Biochemist: A lone tryptophan sits in a loop beside the helix that this nanobody faces. The target is acyl carrier protein from Enterobacterales: MNELDEALSGYLVTQAAKVLKCSPDIIEWESDIDEYGFESMEVNQYCVDLNKFFSIKLTPVVFLEVNSLQGLSEYLKKHHFNRLEMTFL

The starting nanobody is: QVQLQESGGGLVQAGGSLRLSCAASERIFSIISRGWYRQAPGKEREFVATIDILDDTNYADSVKGRFTISRDNAKNTVYLQMNSLKPEDTAVYYCAASVFRSGRAIRYWGQGTQVTVSS

Here is the predicted structure of the unmutated complex.
């Protein structure tokens, strides 16, 4: 499923950079998201944006379970695979 | 490796229009953005326009209102519609793609296409 993985990563990075108002170059896939500027407000806005884009119902609580964009990607593939497929493929 | 090929350049009179195309050699699923840059003789390459995966666009001040970037995902192609061309727009135009791979953003460049605007 390389195509789905690639599309998801491109979107997650692009949307994160927009929330943080930064270059995508500073986004670190495996790092804890608070290491490059995600705080409560940004996490909340990010969830709002993801919920709208994928038509799902995330809350910031998901980031107690996952702490990186890599972890979030795995969470989304595990729990929302059909929504990802409908959105990207 | 992603390969980018520009086309549509040429010679045009001032006030005229051109549309540049940039085809990618393969579908790019991990795209962050596609864009256009230009380089006039003796000058550094400068930003012209970008479009990201969410269709947000950005333009250099010198081209706002005259140039429009767009894309056709089915054809893996981005376009730059250039209207009201001026001699100052004369340059080699390069397309670029920024993609997310191996945990970082990577930029690929095309070979460039010449645009010459005569007065």

Numbering is sequential along each chain, with no antibody scheme. How do they meet?

Structural biologist: The structures and binding effects are a prediction model's guesses, presumably sensible ones, and none is measured. The binder's CDR1 loop lies against target Glu3, Glu6 and Pro24, and CDR2 against Tyr11, Thr14 and Lys18. CDR3 reaches target Ser9, Val13, Asp25 and that tryptophan, Trp29.

Biochemist: Call the best design so far the template. Each variant edits that binder, beginning with Ser30 to Gly in CDR1. What happens?

Structural biologist: By the model it is far more likely to bind, and it becomes the template. Serine rests against target Glu6, whereas glycine only grazes Glu6, Ala7 and Gly10. Binder Arg101 gains a salt bridge to that glutamate, so removing the side chain may let the loops settle better against the helix.

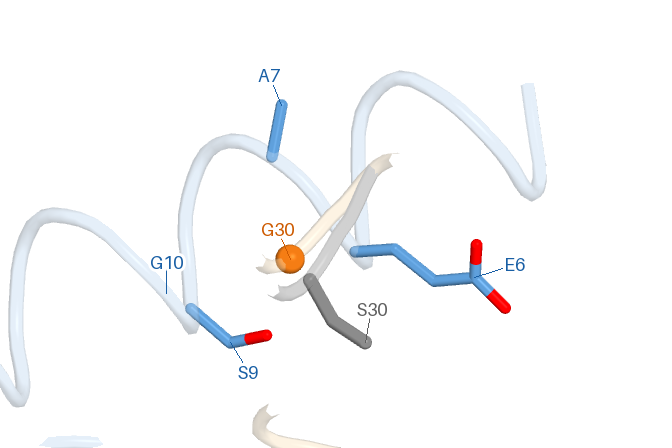
Ser30 to Gly, with the old side chain gray, the new residue orange, and target Glu6, Ala7, Ser9 and Gly10 blue. In every panel, a dashed line is a polar contact in that particular model; some don't hold up in repeat predictions, and the text doesn't count them.

Biochemist: What about Leu54 to Thr in CDR2?

Structural biologist: Predicted binding is far less likely. Leucine covers target Tyr11, Thr14 and Lys18; threonine keeps Tyr11 and hydrogen-bonds to Lys18. Binder Gly30 gains a backbone hydrogen bond to target Glu6, but the new bonds apparently cannot replace the lost nonpolar packing.

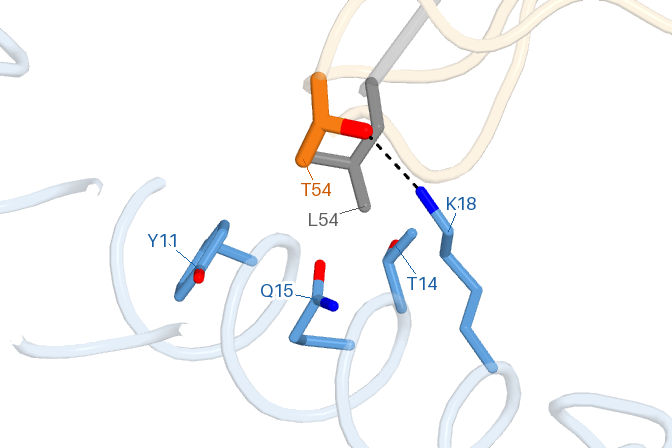
Leu54 to Thr, with target Tyr11, Thr14, Gln15 and Lys18.

Biochemist: And Arg27 to Trp, Asp56 to Trp and Arg101 to His together?

Structural biologist: That variant is much less likely to bind, by the model, and cannot be placed reliably. In the template, Arg27 hydrogen-bonds to the backbone of target Phe88, while Asp56 and Arg101 form salt bridges with target Lys18 and Glu6. Losing those polar links could explain it, though no single edit can be blamed.

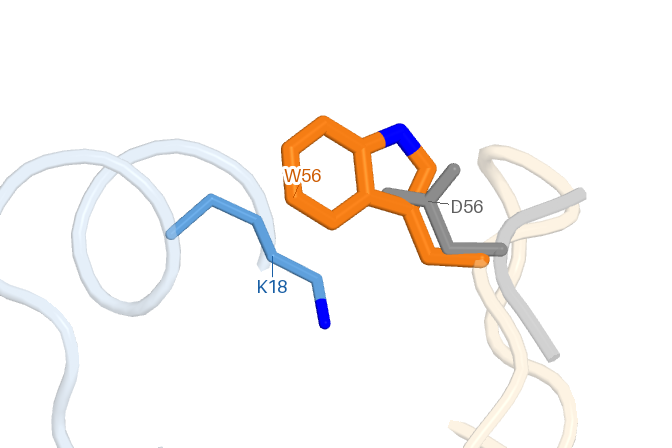
Asp56 to Trp, beside target Lys18.

Biochemist: How does Ala105 to Lys fare in CDR3?

Structural biologist: The model rates it less likely to bind. Alanine just brushes target Asp25. Lysine lies against target Pro24 and Asp25 and hydrogen-bonds to their backbones and that of Ile27. These added contacts don't explain the decline.

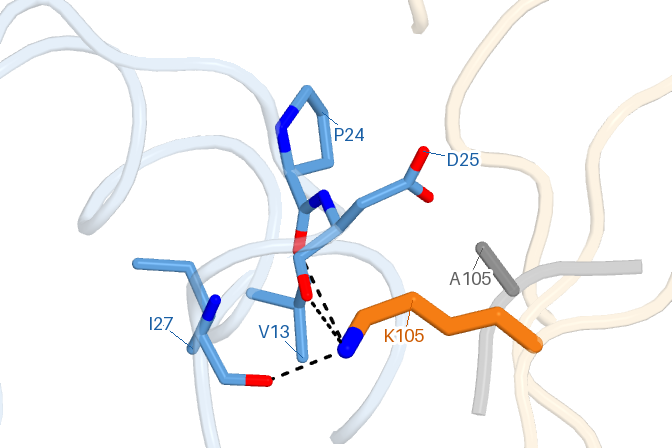
Ala105 to Lys, with target Val13, Pro24, Asp25 and Ile27.

Biochemist: What of Ile31 to Leu, Ile32 to Leu and Arg107 to Tyr?

Structural biologist: Together they make binding more likely in the prediction, and all three enter the template. Binder residue 32 shifts from target Pro24 to Gly10 and Val13, perhaps because leucine, branching farther from its backbone, fits the helix better. Binder residue 31 still skims target Gly10 and Thr14, and the new tyrosine lightly meets target Asp25. The credit belongs to the set.

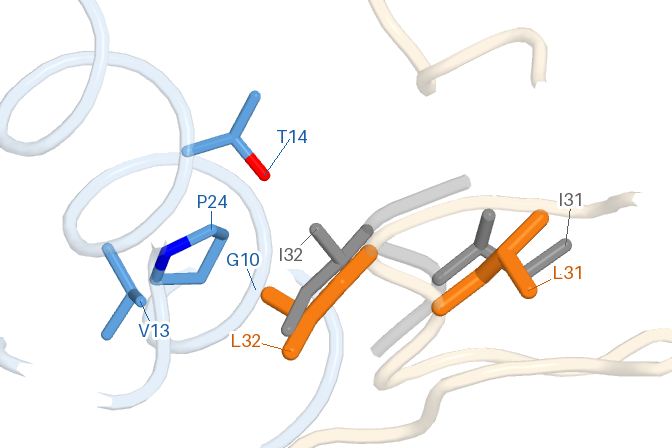
Ile32 to Leu and Ile31 to Leu, with target Gly10, Val13, Thr14 and Pro24.

Biochemist: And Asp52 to Asn in CDR2?

Structural biologist: It is more likely to bind, by the model, so the template takes Asn52. Both residues sit against target Thr14, but the neutral amide gives up a salt bridge to Lys18. The contacts alone don't explain the gain; possibly a second negative charge is unhelpful when binder Asp56 already pairs with that lysine.

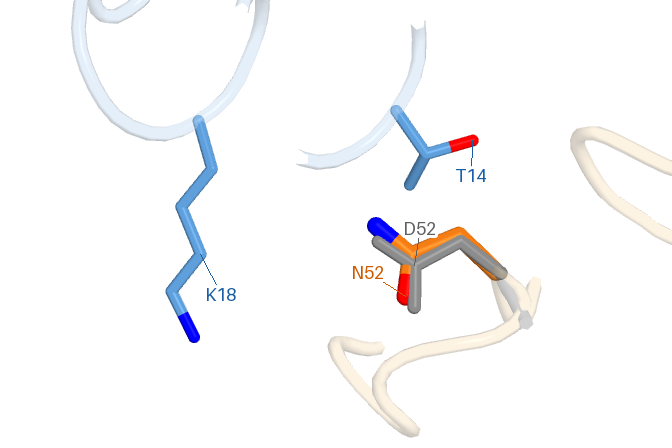
Asp52 to Asn, with target Thr14 and Lys18.

Biochemist: What does Leu32 to Tyr do in CDR1?

Structural biologist: Binding becomes far less likely in the model. Leucine fits against target Gly10 and Val13, while the tyrosine variant has no dependable placement. The ring is probably too large for a spot so close to the helix.

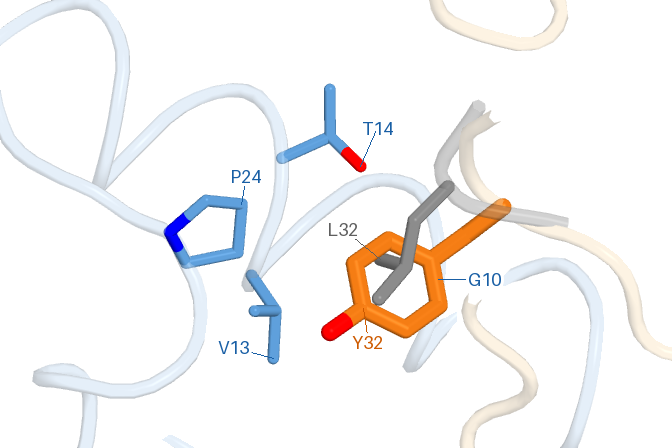
Leu32 to Tyr, with target Gly10, Val13, Thr14 and Pro24.

Biochemist: How about Arg101 to Lys in CDR3?

Structural biologist: The predicted chance of binding is about unchanged, and the template keeps arginine. Lysine loses the salt bridge to target Glu6, and binder Phe29 and Gly30 also lose their hold on that glutamate. Phe29 gains a backbone hydrogen bond with target Ala7, which may compensate.

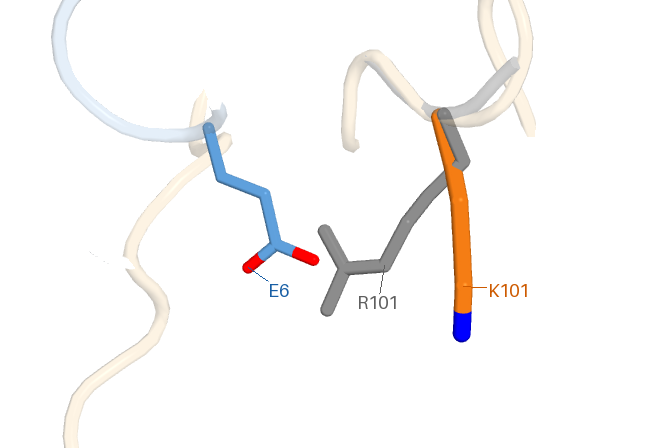
Arg101 to Lys, beside target Glu6.

Biochemist: And Gly30 to Ile in CDR1?

Structural biologist: Far less likely to bind, says the model. Glycine makes a backbone-to-backbone hydrogen bond with target Glu6, and with isoleucine the whole arrangement turns uncertain. A branched side chain plausibly blocks that close approach.

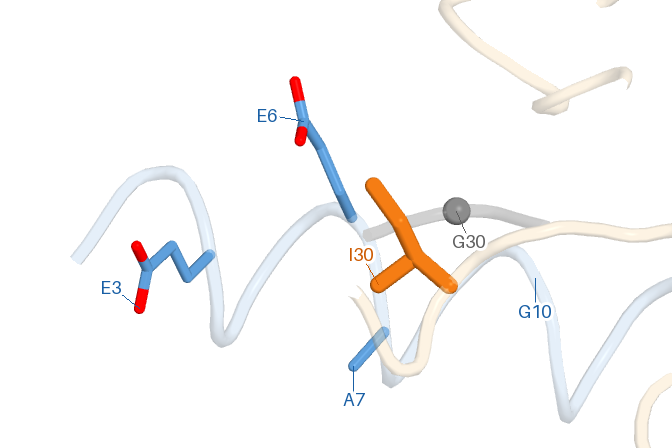
Gly30 to Ile, with target Glu3, Glu6, Ala7 and Gly10.

Biochemist: In the same loop, what about Arg27 to Ser?

Structural biologist: This variant is predicted to be less likely to bind. Arginine donates a hydrogen bond to the backbone of target Phe88. Serine makes no lasting contact, presumably because it is too short to reach.

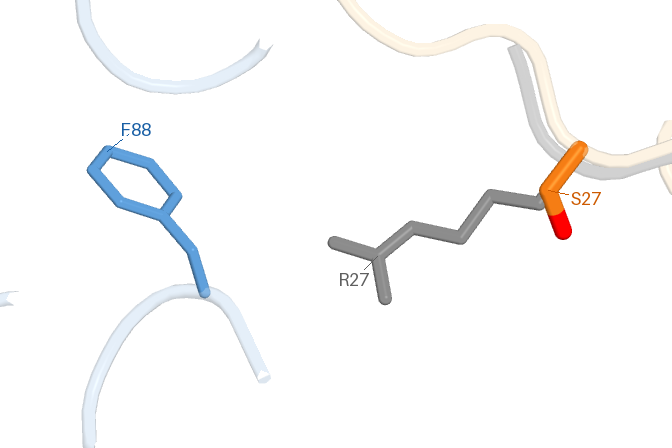
Arg27 to Ser, beside target Phe88.

Biochemist: What follows from Leu54 to Asn?

Structural biologist: The modelled likelihood of binding drops sharply. In this template leucine spans target Tyr11, Thr14, Gln15 and Lys18, whereas asparagine offers only a hydrogen bond to Gln15. Binder Asn52 also loses its packing against target Thr14, as does Asp56 against Lys18, suggesting that leucine helps seat all of CDR2.

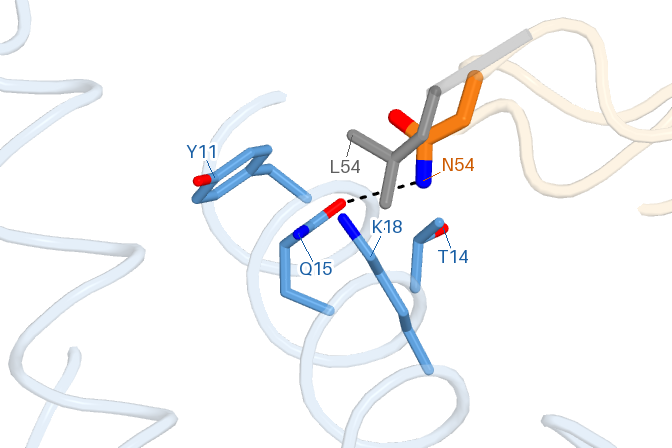
Leu54 to Asn, with target Tyr11, Thr14, Gln15 and Lys18.

Biochemist: And Phe29 to Arg, Leu32 to Ile and Asp56 to Glu?

Structural biologist: The model finds that combination much less likely to bind. Arg29 keeps phenylalanine's contacts with target Glu3 and Glu6 and adds a salt bridge to Glu6, while Glu56 preserves the pairing with target Lys18. However, Ile32 moves off the target's Gly10 and Val13 to Pro24, and the hydrogen bonds from binder Arg27 and Gly30 disappear. CDR1 seems to sit less well, though the edits' effects can't be separated.

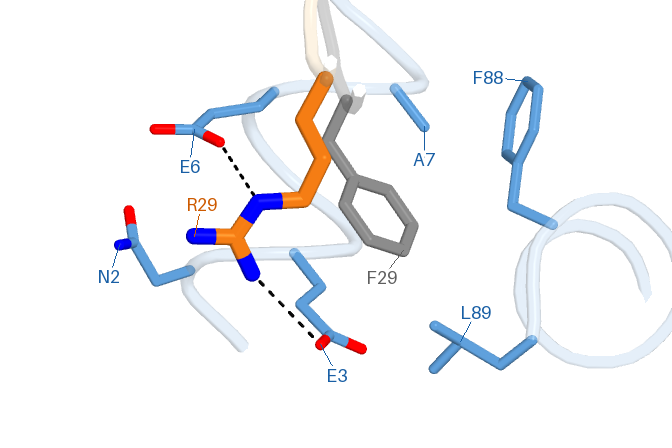
Phe29 to Arg, with target residues including Glu3, Glu6 and Phe88.

Biochemist: What about Gly30 to Ala?

Structural biologist: By the model, binding is less likely. Alanine leans on target Glu6 without glycine's backbone hydrogen bond, and that glutamate also loses its packing with binder Phe29 and its salt bridge with Arg101. Even a methyl group appears to get in the way.

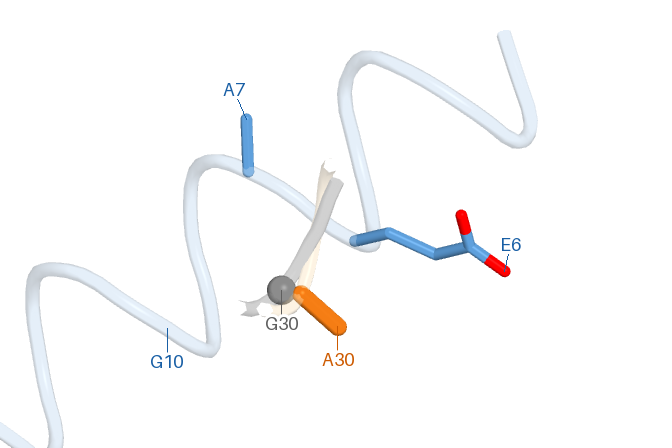
Gly30 to Ala, with target Glu6, Ala7 and Gly10.

Biochemist: How do Phe29 to Leu, Leu32 to Pro and Leu54 to Phe fare together?

Structural biologist: They leave predicted binding far less likely, with no trustworthy complex. All three original residues lie along the target helix, between Glu3 and Lys18. Proline might distort CDR1, or the size changes might spoil the fit, but the cause is unresolved.

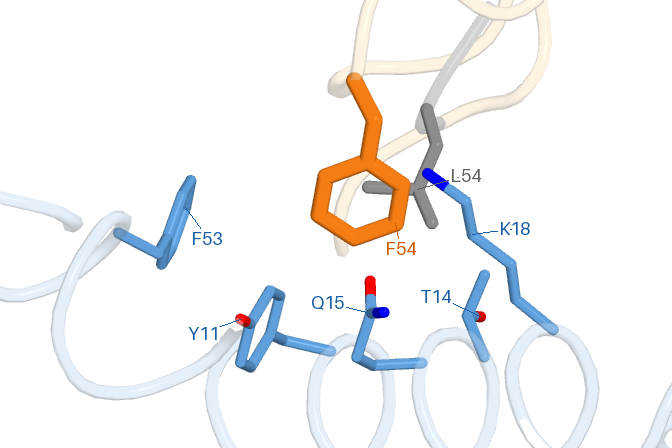
Leu54 to Phe, with target residues including Tyr11, Thr14, Gln15 and Lys18.

Biochemist: And Phe29 to His, Phe100 to His and Gly103 to Trp?

Structural biologist: This one is far less likely to bind, according to the model, and its position is uncertain. In the template, Phe29 meets target Glu3 and Glu6, Phe100 nestles against target Ser9, Val13 and Trp29, and Gly103 grazes that tryptophan. Polar histidines may pack poorly, or the added bulk may crowd CDR3.

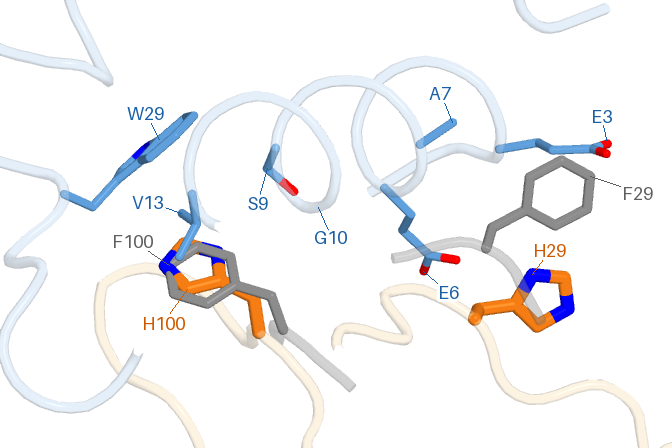
Phe100 to His and Phe29 to His, with target residues including Glu3, Glu6, Val13 and Trp29.

Biochemist: What of Ile53 to Arg, Leu54 to Asn and Ala105 to Gly?

Structural biologist: Binding is computed to be much less likely, and no convincing arrangement emerges. The edits replace Ile53, which rests on target Tyr11 and Thr14, its leucine neighbour, and the alanine near target Asp25. Asn54 alone is already very unfavourable, so this says little about the other two.

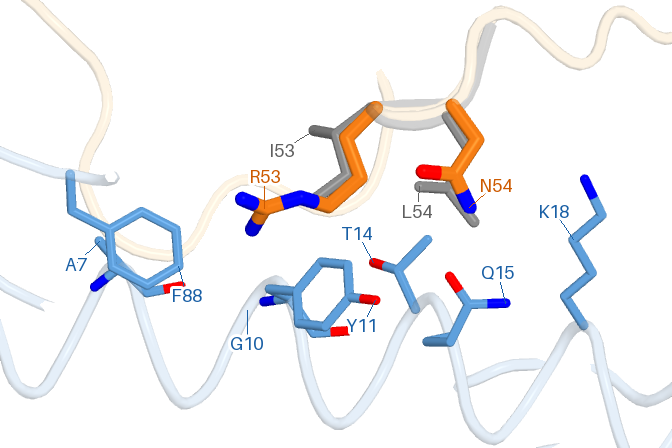
Ile53 to Arg and Leu54 to Asn, laid onto the template's pose, with target residues including Tyr11, Thr14, Gln15 and Lys18.

Biochemist: How about Arg27 to Phe?

Structural biologist: The model makes it far less likely to bind. The ring cannot donate arginine's hydrogen bond to target Phe88 and finds no stable contact instead. Serine loses the same bond, so the contacts don't explain why phenylalanine costs more.

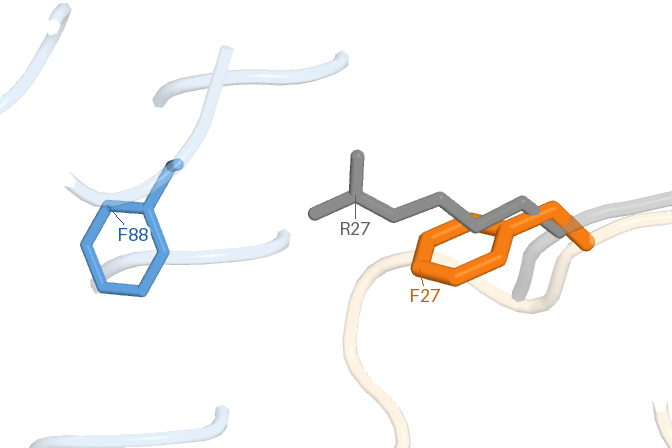
Arg27 to Phe, beside target Phe88.

Biochemist: And Leu54 to Val?

Structural biologist: It is much less likely to bind in the prediction. Valine retains target Tyr11 but loses Thr14, Gln15 and Lys18. Being nonpolar is apparently insufficient without leucine's reach.

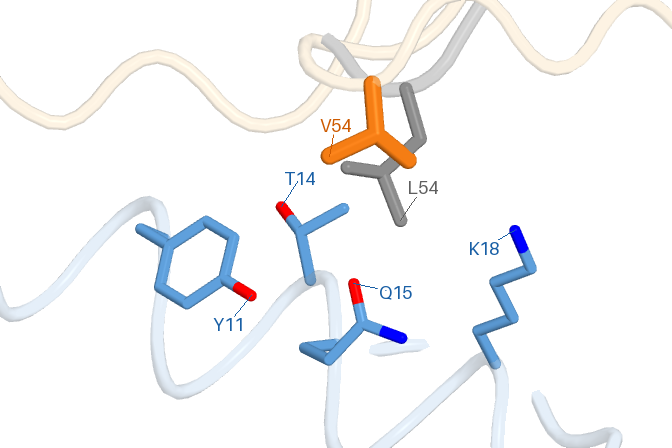
Leu54 to Val, with target Tyr11, Thr14, Gln15 and Lys18.

Biochemist: Which variant ranks highest overall?

Structural biologist: The template carrying Ser30 to Gly, Ile31 to Leu, Ile32 to Leu, Asp52 to Asn and Arg107 to Tyr. By the model it is far more likely to bind than the start, and its interface is confidently predicted. Its sequence is: QVQLQESGGGLVQAGGSLRLSCAASERIFGLLSRGWYRQAPGKEREFVATINILDDTNYADSVKGRFTISRDNAKNTVYLQMNSLKPEDTAVYYCAASVFRSGRAIYYWGQGTQVTVSS

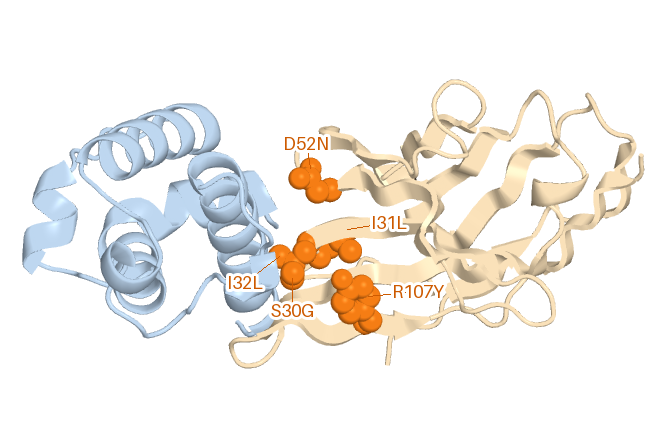
The whole final complex, with the target pale blue, the binder pale orange and side chains that differ from the start as orange spheres.

Biochemist: So what does this target want from a binder?

Structural biologist: The predictions favor a close fit along its first helix. That means glycine at binder position 30, next to the backbone of target Glu6, and leucine at 54, spanning target Tyr11 to Lys18. Binder Phe29, Leu32, Ile53 and Phe100 supply further nonpolar packing, though their evidence comes mostly from contacts and combined edits.

Among polar residues, they favor binder Arg27 reaching target Phe88, and a neutral Asn52 alongside Asp56, which pairs with target Lys18. Binder position 101 accepts arginine or lysine. They disfavor a side chain at 30, tyrosine at 32, shorter or polar residues at 54, serine or phenylalanine at 27, and lysine at 105.